# Reviewing an antibody Fv interface against Rhodococcus GrpE

The target is GrpE from Rhodococcus, or possibly one domain of it, a chaperone protein whose family is known for nucleotide exchange on DnaK. The site is a surface of strands and loops, bordered by helix, that mixes hydrophobic and charged side chains.

Target sequence: MSPQMRERIDELIAAADVAADGPERAAATARLADLGVERLAVAPGTRFDPSRHRAVAVTPAAAPAEENLVVAMIRPGWCHEGQILRYVEVRVQVPPAQCPTPGAS

Starting Fv: VH: QVQLVQSGAEVVKPGASVKVSCKASGYTYYLYFFHWVRQAPGQGLEWIGSIFPIDSKTNYAQKFQGRATLTVDTSISTAYMELSRLRSDDTAVYYCTRYGVLSEYYDGVWGKGTTVTVSS VL: DIVMTQTPLSLSVTPGQPASISCKSSQSLLFSDGNSYLSWYLQKPGQSPQSLIYKASNRYSGVPDRFSGSGSGTDFTLKISRVEAEDVGVYYCGQDTYGLLTFGSGTKVEIK

Predicted structure:
């Protein structure tokens, strides 16, 4: 990917992130798709996958079976021809012992 | 605080294998890669590979592909590194370290190292 | 495939004076999230390495504020505003993206 193409892609990603509404975001996403840039997303309840996800926040899991599940997507990720440009940013359930004390921040 | 406790020093013969352990205190399934790094006497840090405990997926440095095997036993919070067909130039201190992909909870923990001496 | 180049390879510093170490990556470490995934480590004599900086400029807990990281993309700098005797050791930069880790060759920092 050329430096000029990468800069163009990064501008469109930023536009999608700051889009004022759904149609504006969809338009930026469509422009990215025209350049071969795929949107990466994840639904709540999906198991955390470090090849596609980056945990930017954590929540204590209520039970062991819920550990390592995605609670929410914070920002979508982006990929071009198999290369990650940005991981999907997620909030993940972890064992309570690995969480900061609630309200401490 | 998380601690990484490594197994004791090893003296092994050329051609043999060694298996080093790294026990993480205080948790099991983690959102971290466990990395193995070695340092030969007087040399810099050399990455061997990484493992993600949840799915046991591994990455290896090309130099160690086919010789190093990384595993994890999540029931005892322990990661393992096995290096086969040892040579004298595999004599080094072997470290485990945790490197998080969790942007708000980086803790950068290193084990104290395991000395492996390959001696005829 | 990423190569990390550190300069200088060694550096002798009077206590209380600043020190600066350069790290250059053969590929951009800048992701579209705005972060550059570069870390700094210190190995004091006779000790295991310790982590100092992550994502180019963020100090790990307990790391003194005289340590600062800067840079983005391919060019990074670690600065020590006032070198103390306890800062002696070998400093490494390293990139960690997608569970891969590549170290620079190290910079030995000595007093005097």
């Amino acid at each position: 990917m050329s430096p000029q193409m990468r800069e163009r892609i990064d501008e469109l990603i930023a536009a999608a992130d700051v889009a004022a509404d759904g149609p504006e975001r969809a338009a930026a996403t469509a422009r990215l798709a025209d350049l071969g840039v795929e949107r990466l997303a994840v639904a709540p309840g999906t198991r955390f996958d470090p090849s596609r996800h980056r945990a930017v926040a954590v929540t204590p899991a209520a039970a062991p079976a819920e550990e390592n599940l995605v609670v929410a997507m914070i920002r979508p990720g982006w990929c071009h021809e198999g290369q990650i440009l940005r991981y999907v940013e997620v909030r993940v359930q972890v064992p309570p012992a690995q969480c900061p004390t609630p309200g401490a921040s | 605080q998380v601690q990484l406790v490594q197994s004791g020093a090893e003296v092994v013969k050329p051609g043999a294998s060694v298996k080093v352990s790294c026990k993480a205190s205080g948790y099991t399934y983690y959102l971290y890669f466990f990395h193995w790094v070695r340092q030969a006497p007087g040399q810099g840090l050399e990455w061997i590979g990484s493992i993600f405990p949840i799915d046991s997926k591994t990455n290896y440095a090309q130099k160690f592909q086919g010789r190093a095997t990384l595993t994890v036993d999540t029931s005892i919070s322990t990661a393992y590194m096995e290096l086969s067909r040892l040579r004298s130039d595999d004599t080094a201190v072997y470290y485990c370290t945790r490197y998080g992909v969790l942007s708000e909870y980086y803790d950068g923990v290193w084990g104290k190292g395991t000395t492996v001496t390959v001696s005829s | 495939d990423i190569v990390m180049t550190q300069t200088p390879l060694s550096l002798s510093v009077t206590p209380g004076q600043p020190a600066s170490i350069s790290c250059k990556s053969s590929q951009s470490l800048l992701f579209s999230d705005g972060n550059s995934y570069l870390s700094w480590y210190l190995q004091k004599p006779g000790q295991s390495p310790q982590s100092l900086i992550y994502k180019a400029s963020n100090r790990y807990s307990g790391v003194p504020d005289r340590f600062s990281g800067s840079g983005s993309g391919t060019d990074f700098t670690l600065k020590i505003s006032r070198v103390e005797a306890e800062d002696v050791g070998v400093y490494y930069c390293g990139q960690d993206t997608y569970g891969l880790l590549t170290f620079g060759s190290g910079t030995k920092v000595e007093i005097k």

Every structure and effect described here comes from computation, and none has been confirmed by experiment. Binder residues carry HC or LC for the heavy or light chain, numbered sequentially along each, and unprefixed residues belong to the target. Each variant is compared with the parent, the best design so far. Initially, the only steady contact comes from HC Leu31, which rests against Phe48 and Val92.

## The CDR loops around the Phe48 patch

The first variant, HC Asp55Trp/Gly100Gln/Leu102Trp, changes one position in CDR-H2 and two in CDR-H3, none of which steadily touches the target. Bearing these substitutions, the binder is predicted to bind less strongly. It has no reliable pose, so contacts cannot explain the loss, and the parent stays.

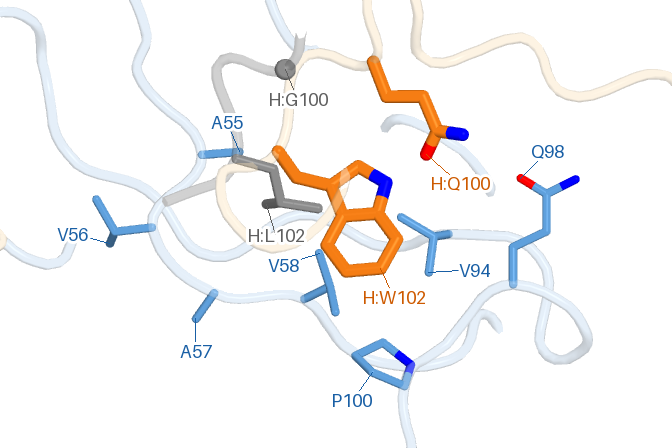
HC Leu102Trp and HC Gly100Gln with Ala55 to Val58, Val94 and Gln98, showing old side chains in gray, new ones in orange and target residues in blue. These views use one predicted model apiece and draw its polar contacts as dashes; a bond that most other predictions lack is treated as absent in the text.

HC Tyr30Asn with LC Ser32Tyr/Tyr98Met alters CDR-H1, CDR-L1 and CDR-L3, again at residues without stable contacts. When you put these into the binder, predicted affinity falls. The complex is too uncertain to assign blame, and all three are dropped.

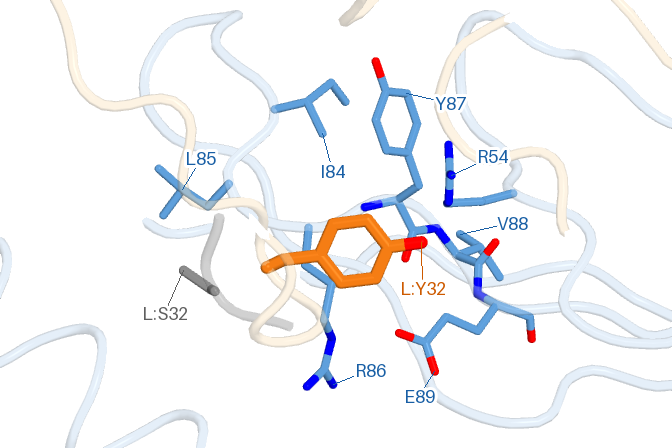
LC Ser32Tyr overlaid on the parent's pose, with Arg54 and Ile84 to Glu89.

HC Leu31Phe/Ile54Leu/Glu104Gly replaces the CDR-H1 leucine on Phe48 and Val92, along with two residues that make no lasting contact. The combination is predicted to improve binding, and it becomes the parent. HC Phe31 keeps both partners and adds Ala55 and Val94, while HC Leu54 grazes Asn68 and HC Gly104 remains unengaged. The pose shifts, bringing LC Phe31 against Ile84 and Leu85, and LC Tyr98 against Arg54. A broad ring plausibly covers this hydrophobic patch better than leucine, although no substitution is tested alone.

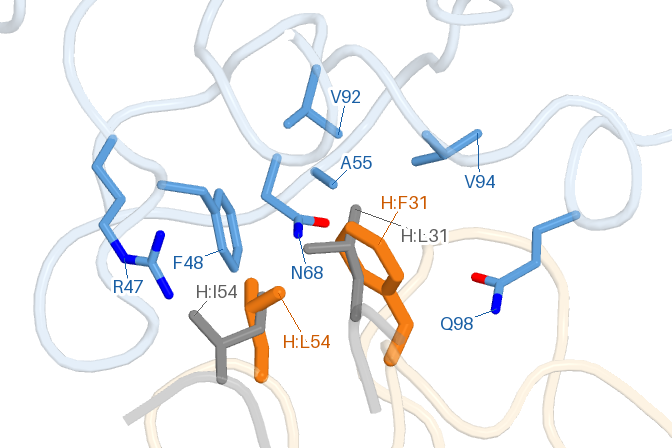
HC Leu31Phe and HC Ile54Leu with Phe48, Ala55, Asn68, Val92 and Val94.

## Arg54 and the adjoining strand

LC Thr97Asn changes a CDR-L3 residue that has no consistent partner. Bearing this substitution, the binder is expected to bind more strongly, and it is carried forward. LC Asn97 hydrogen-bonds to Arg54, while HC Tyr30 picks up Val94 and HC Tyr105 picks up Pro100. Asparagine offers a good acceptor for arginine, and that link may steady the wider interface.

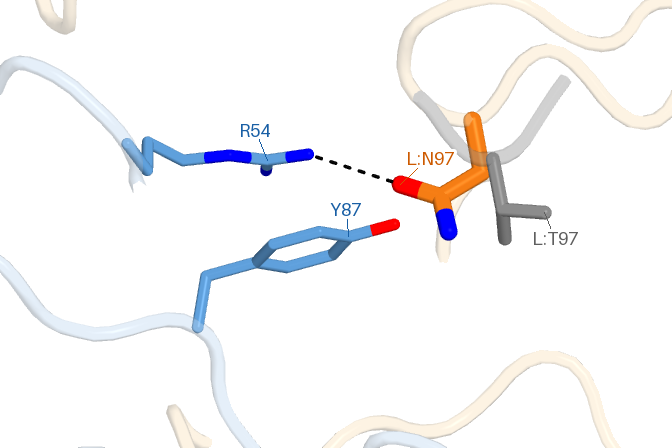
LC Thr97Asn with Arg54 and Tyr87.

HC Phe52Tyr/Leu102Gln with LC Asn97Tyr changes three engaged residues. HC Phe52 lies against Phe48 and Pro50, HC Leu102 runs along Ala55 to Val58, and LC Asn97 bonds to Arg54. With these in the binder, predicted affinity falls sharply, and the parent is retained. No dependable pose remains. A polar amide on a nonpolar stretch, or a bulky ring replacing the Arg54 partner, could each be responsible.

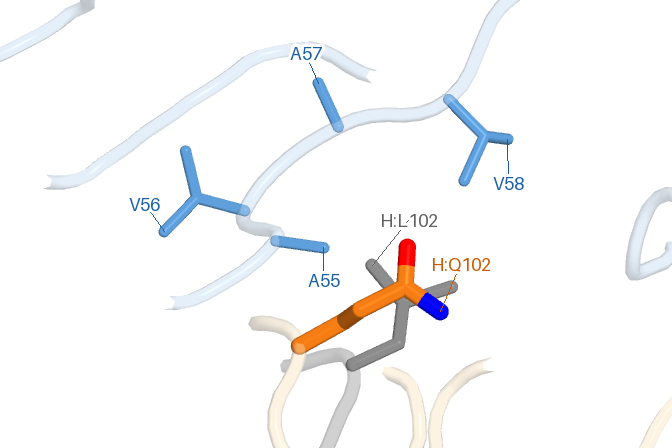
HC Leu102Gln with Ala55, Val56, Ala57 and Val58.

Next comes HC Ser103Gly/Tyr105Ser with LC Ser32Phe. HC Ser103 pairs backbone to backbone with Ala55 and touches Val56, and HC Tyr105 rests on Pro100. LC Ser32 hydrogen-bonds to Arg6 and Asp10, and both packs and pairs backbones with Leu85. The set is expected to impair binding severely and is discarded. The model finds no convincing placement. Phenylalanine cannot reproduce a serine hydroxyl's hydrogen bonds, but a looser CDR-H3 or the missing tyrosine ring may also matter.

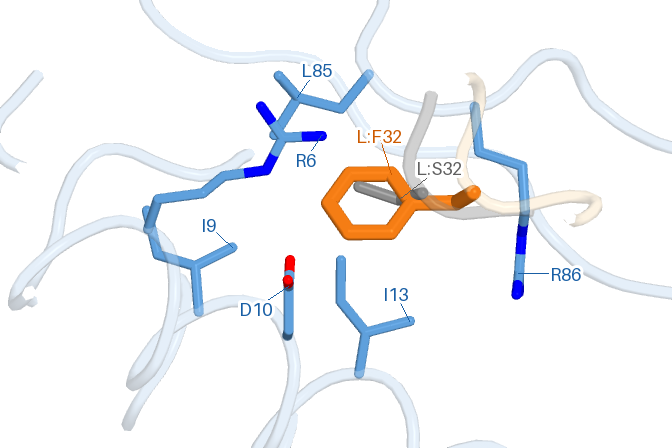
LC Ser32Phe with Arg6, Asp10, Leu85 and Arg86.

HC Ser103Glu alone revisits the residue on Ala55 and Val56. Bearing it, the binder has about the same predicted binding strength, so the parent stands. Glutamate preserves both the backbone bond and the packing, suggesting that this position works mainly through its main chain.

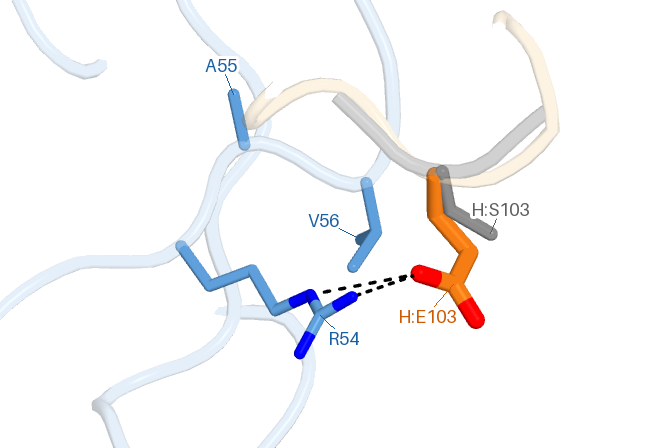
HC Ser103Glu with Arg54, Ala55 and Val56.

HC Phe33Tyr/Leu102Ile/Ser103Glu combines that substitution with changes to the ring on Pro50 and the leucine along Ala55 to Val58. When you put all three into the binder, computed affinity rises, giving a new parent. HC Tyr33 and HC Glu103 keep their predecessors' contacts, while HC Ile102 touches only Ala55 and Val58. HC Val101 gains Phe48, but HC Tyr30 leaves Val94, HC Asp55 leaves Pro50 and LC Tyr37 leaves Arg54.

Since glutamate alone is neutral, the gain probably involves one of the other two substitutions. Isoleucine's branched side chain favors an extended backbone, which could suit pairing with the target strand, though the contacts do not settle this.

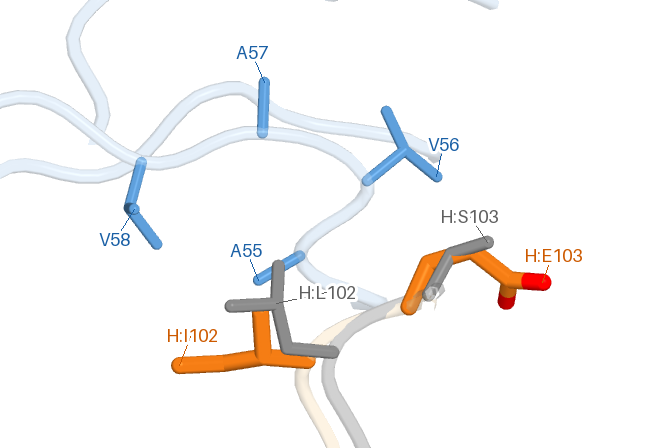
HC Leu102Ile and HC Ser103Glu with Ala55 to Val58.

## The aromatic residues of CDR-H1

HC Tyr27Asn/Phe31Asp/Tyr33Phe alters three rings. HC Tyr27 touches Gln98, HC Phe31 covers Phe48, Asn68, Val92 and Val94, and HC Tyr33 sits on Pro50. The trio is predicted to weaken binding greatly and is not kept. No trustworthy pose emerges. The leading suspect is HC Asp31, which would put a charge on a largely hydrophobic patch, whereas HC Phe33 is tolerated in earlier parents.

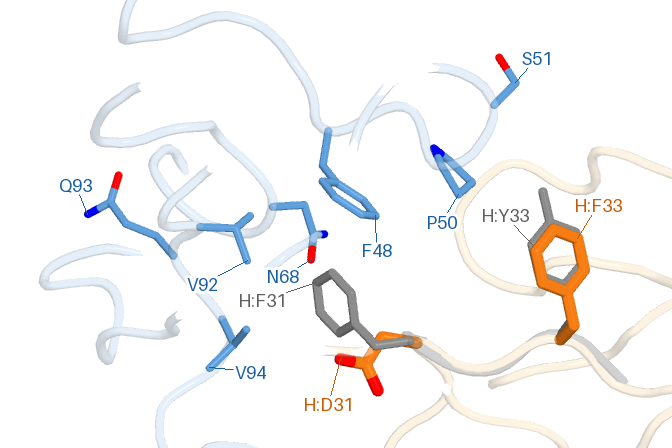
HC Phe31Asp and HC Tyr33Phe overlaid on the parent's pose, with Phe48, Pro50, Asn68, Val92 and Val94.

HC Tyr27Gln removes only the ring touching Gln98. Bearing this substitution, the binder is modelled to bind with essentially unchanged strength, and the parent remains. Glutamine finds no steady partner, so the tyrosine's contact appears dispensable.

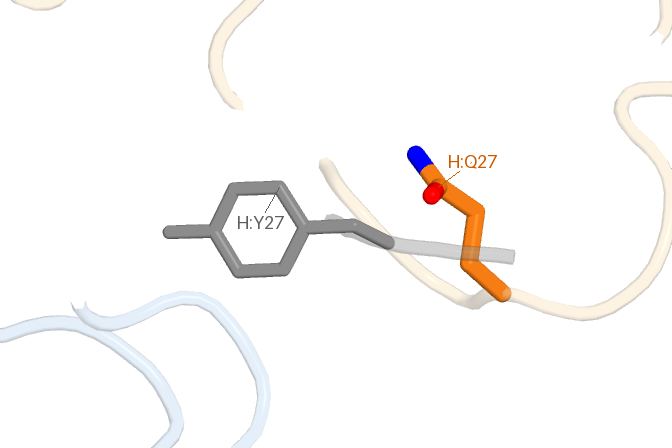
HC Tyr27Gln with the parent overlaid on the variant's pose and no target residue near enough to draw.

## The light chain around Tyr87

LC Tyr98Thr shrinks a CDR-L3 residue that packs against Arg54 and Tyr87. When you put it into the binder, predicted affinity rises, and this variant becomes the parent. Threonine only brushes those two residues, but HC Val101 now packs on Arg54 and LC Asn97 gains a backbone hydrogen bond to it. Removing the ring may let the arginine settle between the two CDR3 loops.

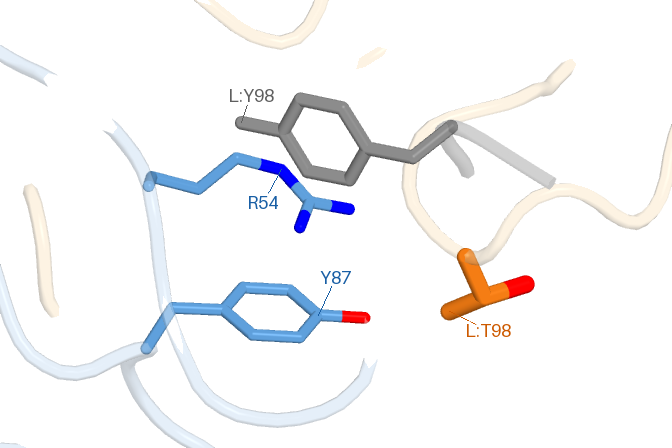
LC Tyr98Thr with Arg54 and Tyr87.

LC Phe31Val shrinks the CDR-L1 residue lying across Ile84, Leu85 and Tyr87. It is expected to impair binding substantially and is set aside. Valine makes only glancing contact with Arg6, Leu85 and Arg86, and LC Asn97 loses its backbone bond to Arg54. LC Asn97 and LC Thr98 gain contacts with Tyr87, LC Ser32 adds a bond to the Leu85 backbone, and LC Asp33 moves away from the like-charged Glu89. These changes evidently cannot make up for the loss of a broad hydrophobic face.

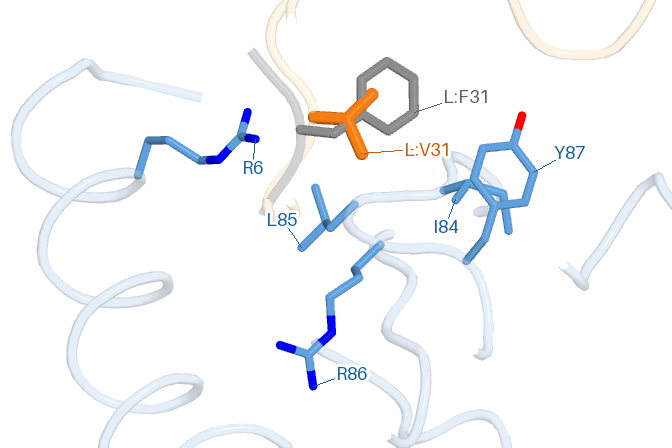
LC Phe31Val with Arg6 and Ile84 to Tyr87.

## The Asp49 loop and the surface around Arg54

HC Asp55Tyr replaces a CDR-H2 carboxylate that sits near the similarly charged Asp49. Bearing it, the binder is predicted to bind about as strongly as before, so aspartate stays. Tyrosine packs against Arg47, Phe48 and Pro50 and hydrogen-bonds to the Phe48 backbone. HC Glu103 also gains Val56, while HC Leu54 loses Phe48. The contacts do not fully explain the neutral result, though the new packing may partly just replace the old.

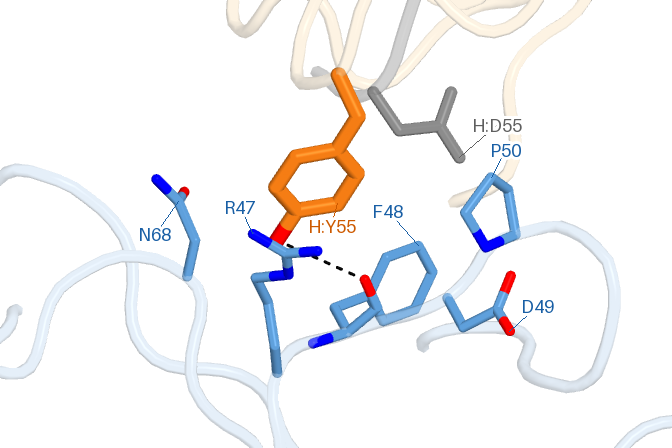
HC Asp55Tyr with Arg47, Phe48, Asp49 and Pro50.

HC Tyr30His/Tyr33Met/Val101Glu changes the rings on Gln98 and Pro50, plus the valine that packs on Phe48 and Arg54 and pairs backbones with Ala55. With these in the binder, expected affinity drops steeply, and the parent is kept. The pose shifts: HC His30 has no stable contact, HC Met33 moves to Arg54 and Tyr87, and HC Glu101 merely skims Arg54 to Val56. HC Glu103 gains Ala57, but HC Phe31 loses Asn68, HC Phe52 loses Phe48 and HC Ile102 loses Ala55. A charge in the valine's snug position is a plausible cause, though it is not isolated.

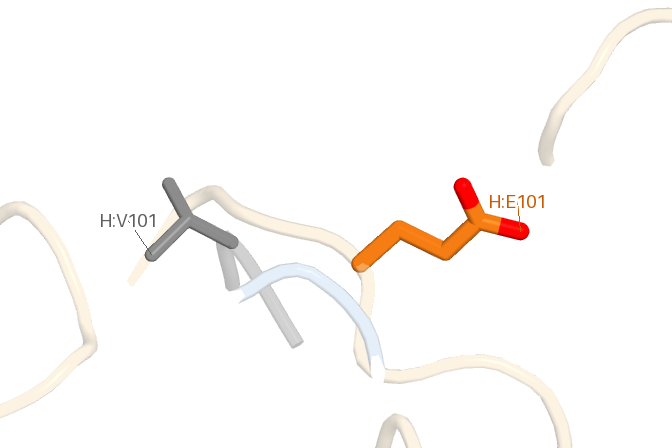
HC Val101Glu with the parent overlaid on the variant's pose and no target residue near enough to draw.

HC Val101Asp with LC Phe31Leu/Thr98Gln changes the same valine, the ring over Ile84, Leu85 and Tyr87, and the threonine brushing Arg54 and Tyr87. This set is predicted to impair binding heavily and is not adopted. HC Asp101 forms a salt bridge with Arg54, which LC Tyr37 also engages, but the valine's packing and the backbone bonds from HC101 and HC103 to Ala55 disappear. LC Leu31 only grazes Arg6 and Leu85, and LC Gln98 only grazes Ile84 and Tyr87. Backbone bonds from LC Leu30 to Arg6 and LC Asn97 to Arg54 are also lost. A salt bridge seems poor compensation for this much packing and pairing, although the three effects cannot be separated.

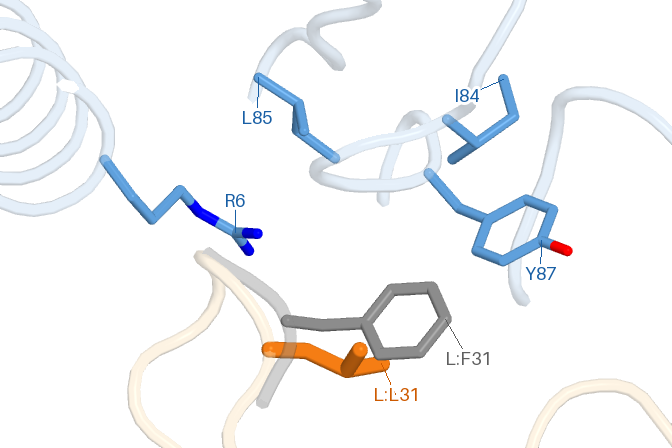
LC Phe31Leu with Arg6, Ile84, Leu85 and Tyr87.

## The whole interface

The best design carries HC Leu31Phe/Phe33Tyr/Ile54Leu/Leu102Ile/Ser103Glu/Glu104Gly and LC Thr97Asn/Tyr98Thr. It is predicted to bind far more strongly than the starting Fv, with a confidently modelled interface.

Final Fv: VH: QVQLVQSGAEVVKPGASVKVSCKASGYTYYFYYFHWVRQAPGQGLEWIGSIFPLDSKTNYAQKFQGRATLTVDTSISTAYMELSRLRSDDTAVYYCTRYGVIEGYYDGVWGKGTTVTVSS VL: DIVMTQTPLSLSVTPGQPASISCKSSQSLLFSDGNSYLSWYLQKPGQSPQSLIYKASNRYSGVPDRFSGSGSGTDFTLKISRVEAEDVGVYYCGQDNTGLLTFGSGTKVEIK

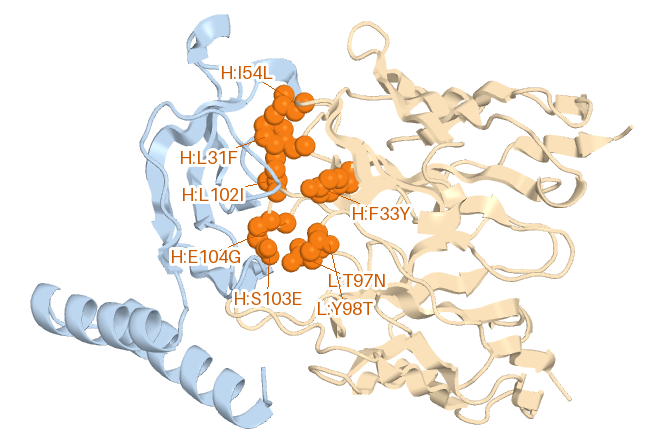
The final complex, with the target in pale blue, the binder in pale orange and side chains that differ from the start as orange spheres.

The predictions favor aromatic cover on two hydrophobic patches. HC Phe31 lies on Phe48, Val92 and Val94, with HC Tyr33 and HC Phe52 nearby on Pro50, while LC Phe31 spans Ile84, Leu85 and Tyr87. Between them, CDR-H3 pairs its backbone with Ala55, and branched nonpolar side chains are favored at HC101 and HC102. Small polar residues complete the interface: asparagine at LC97 and threonine at LC98 beside Arg54, and serine at LC32 for Arg6 and Asp10. HC27 tolerates glutamine, HC55 tyrosine, and HC103 either serine or glutamate.

The clearest change to avoid is shrinking LC Phe31. Acidic residues at HC31 or HC101, a polar residue at HC102 and rings at LC32 or LC97 also look unfavorable, though that evidence comes only from combined substitutions.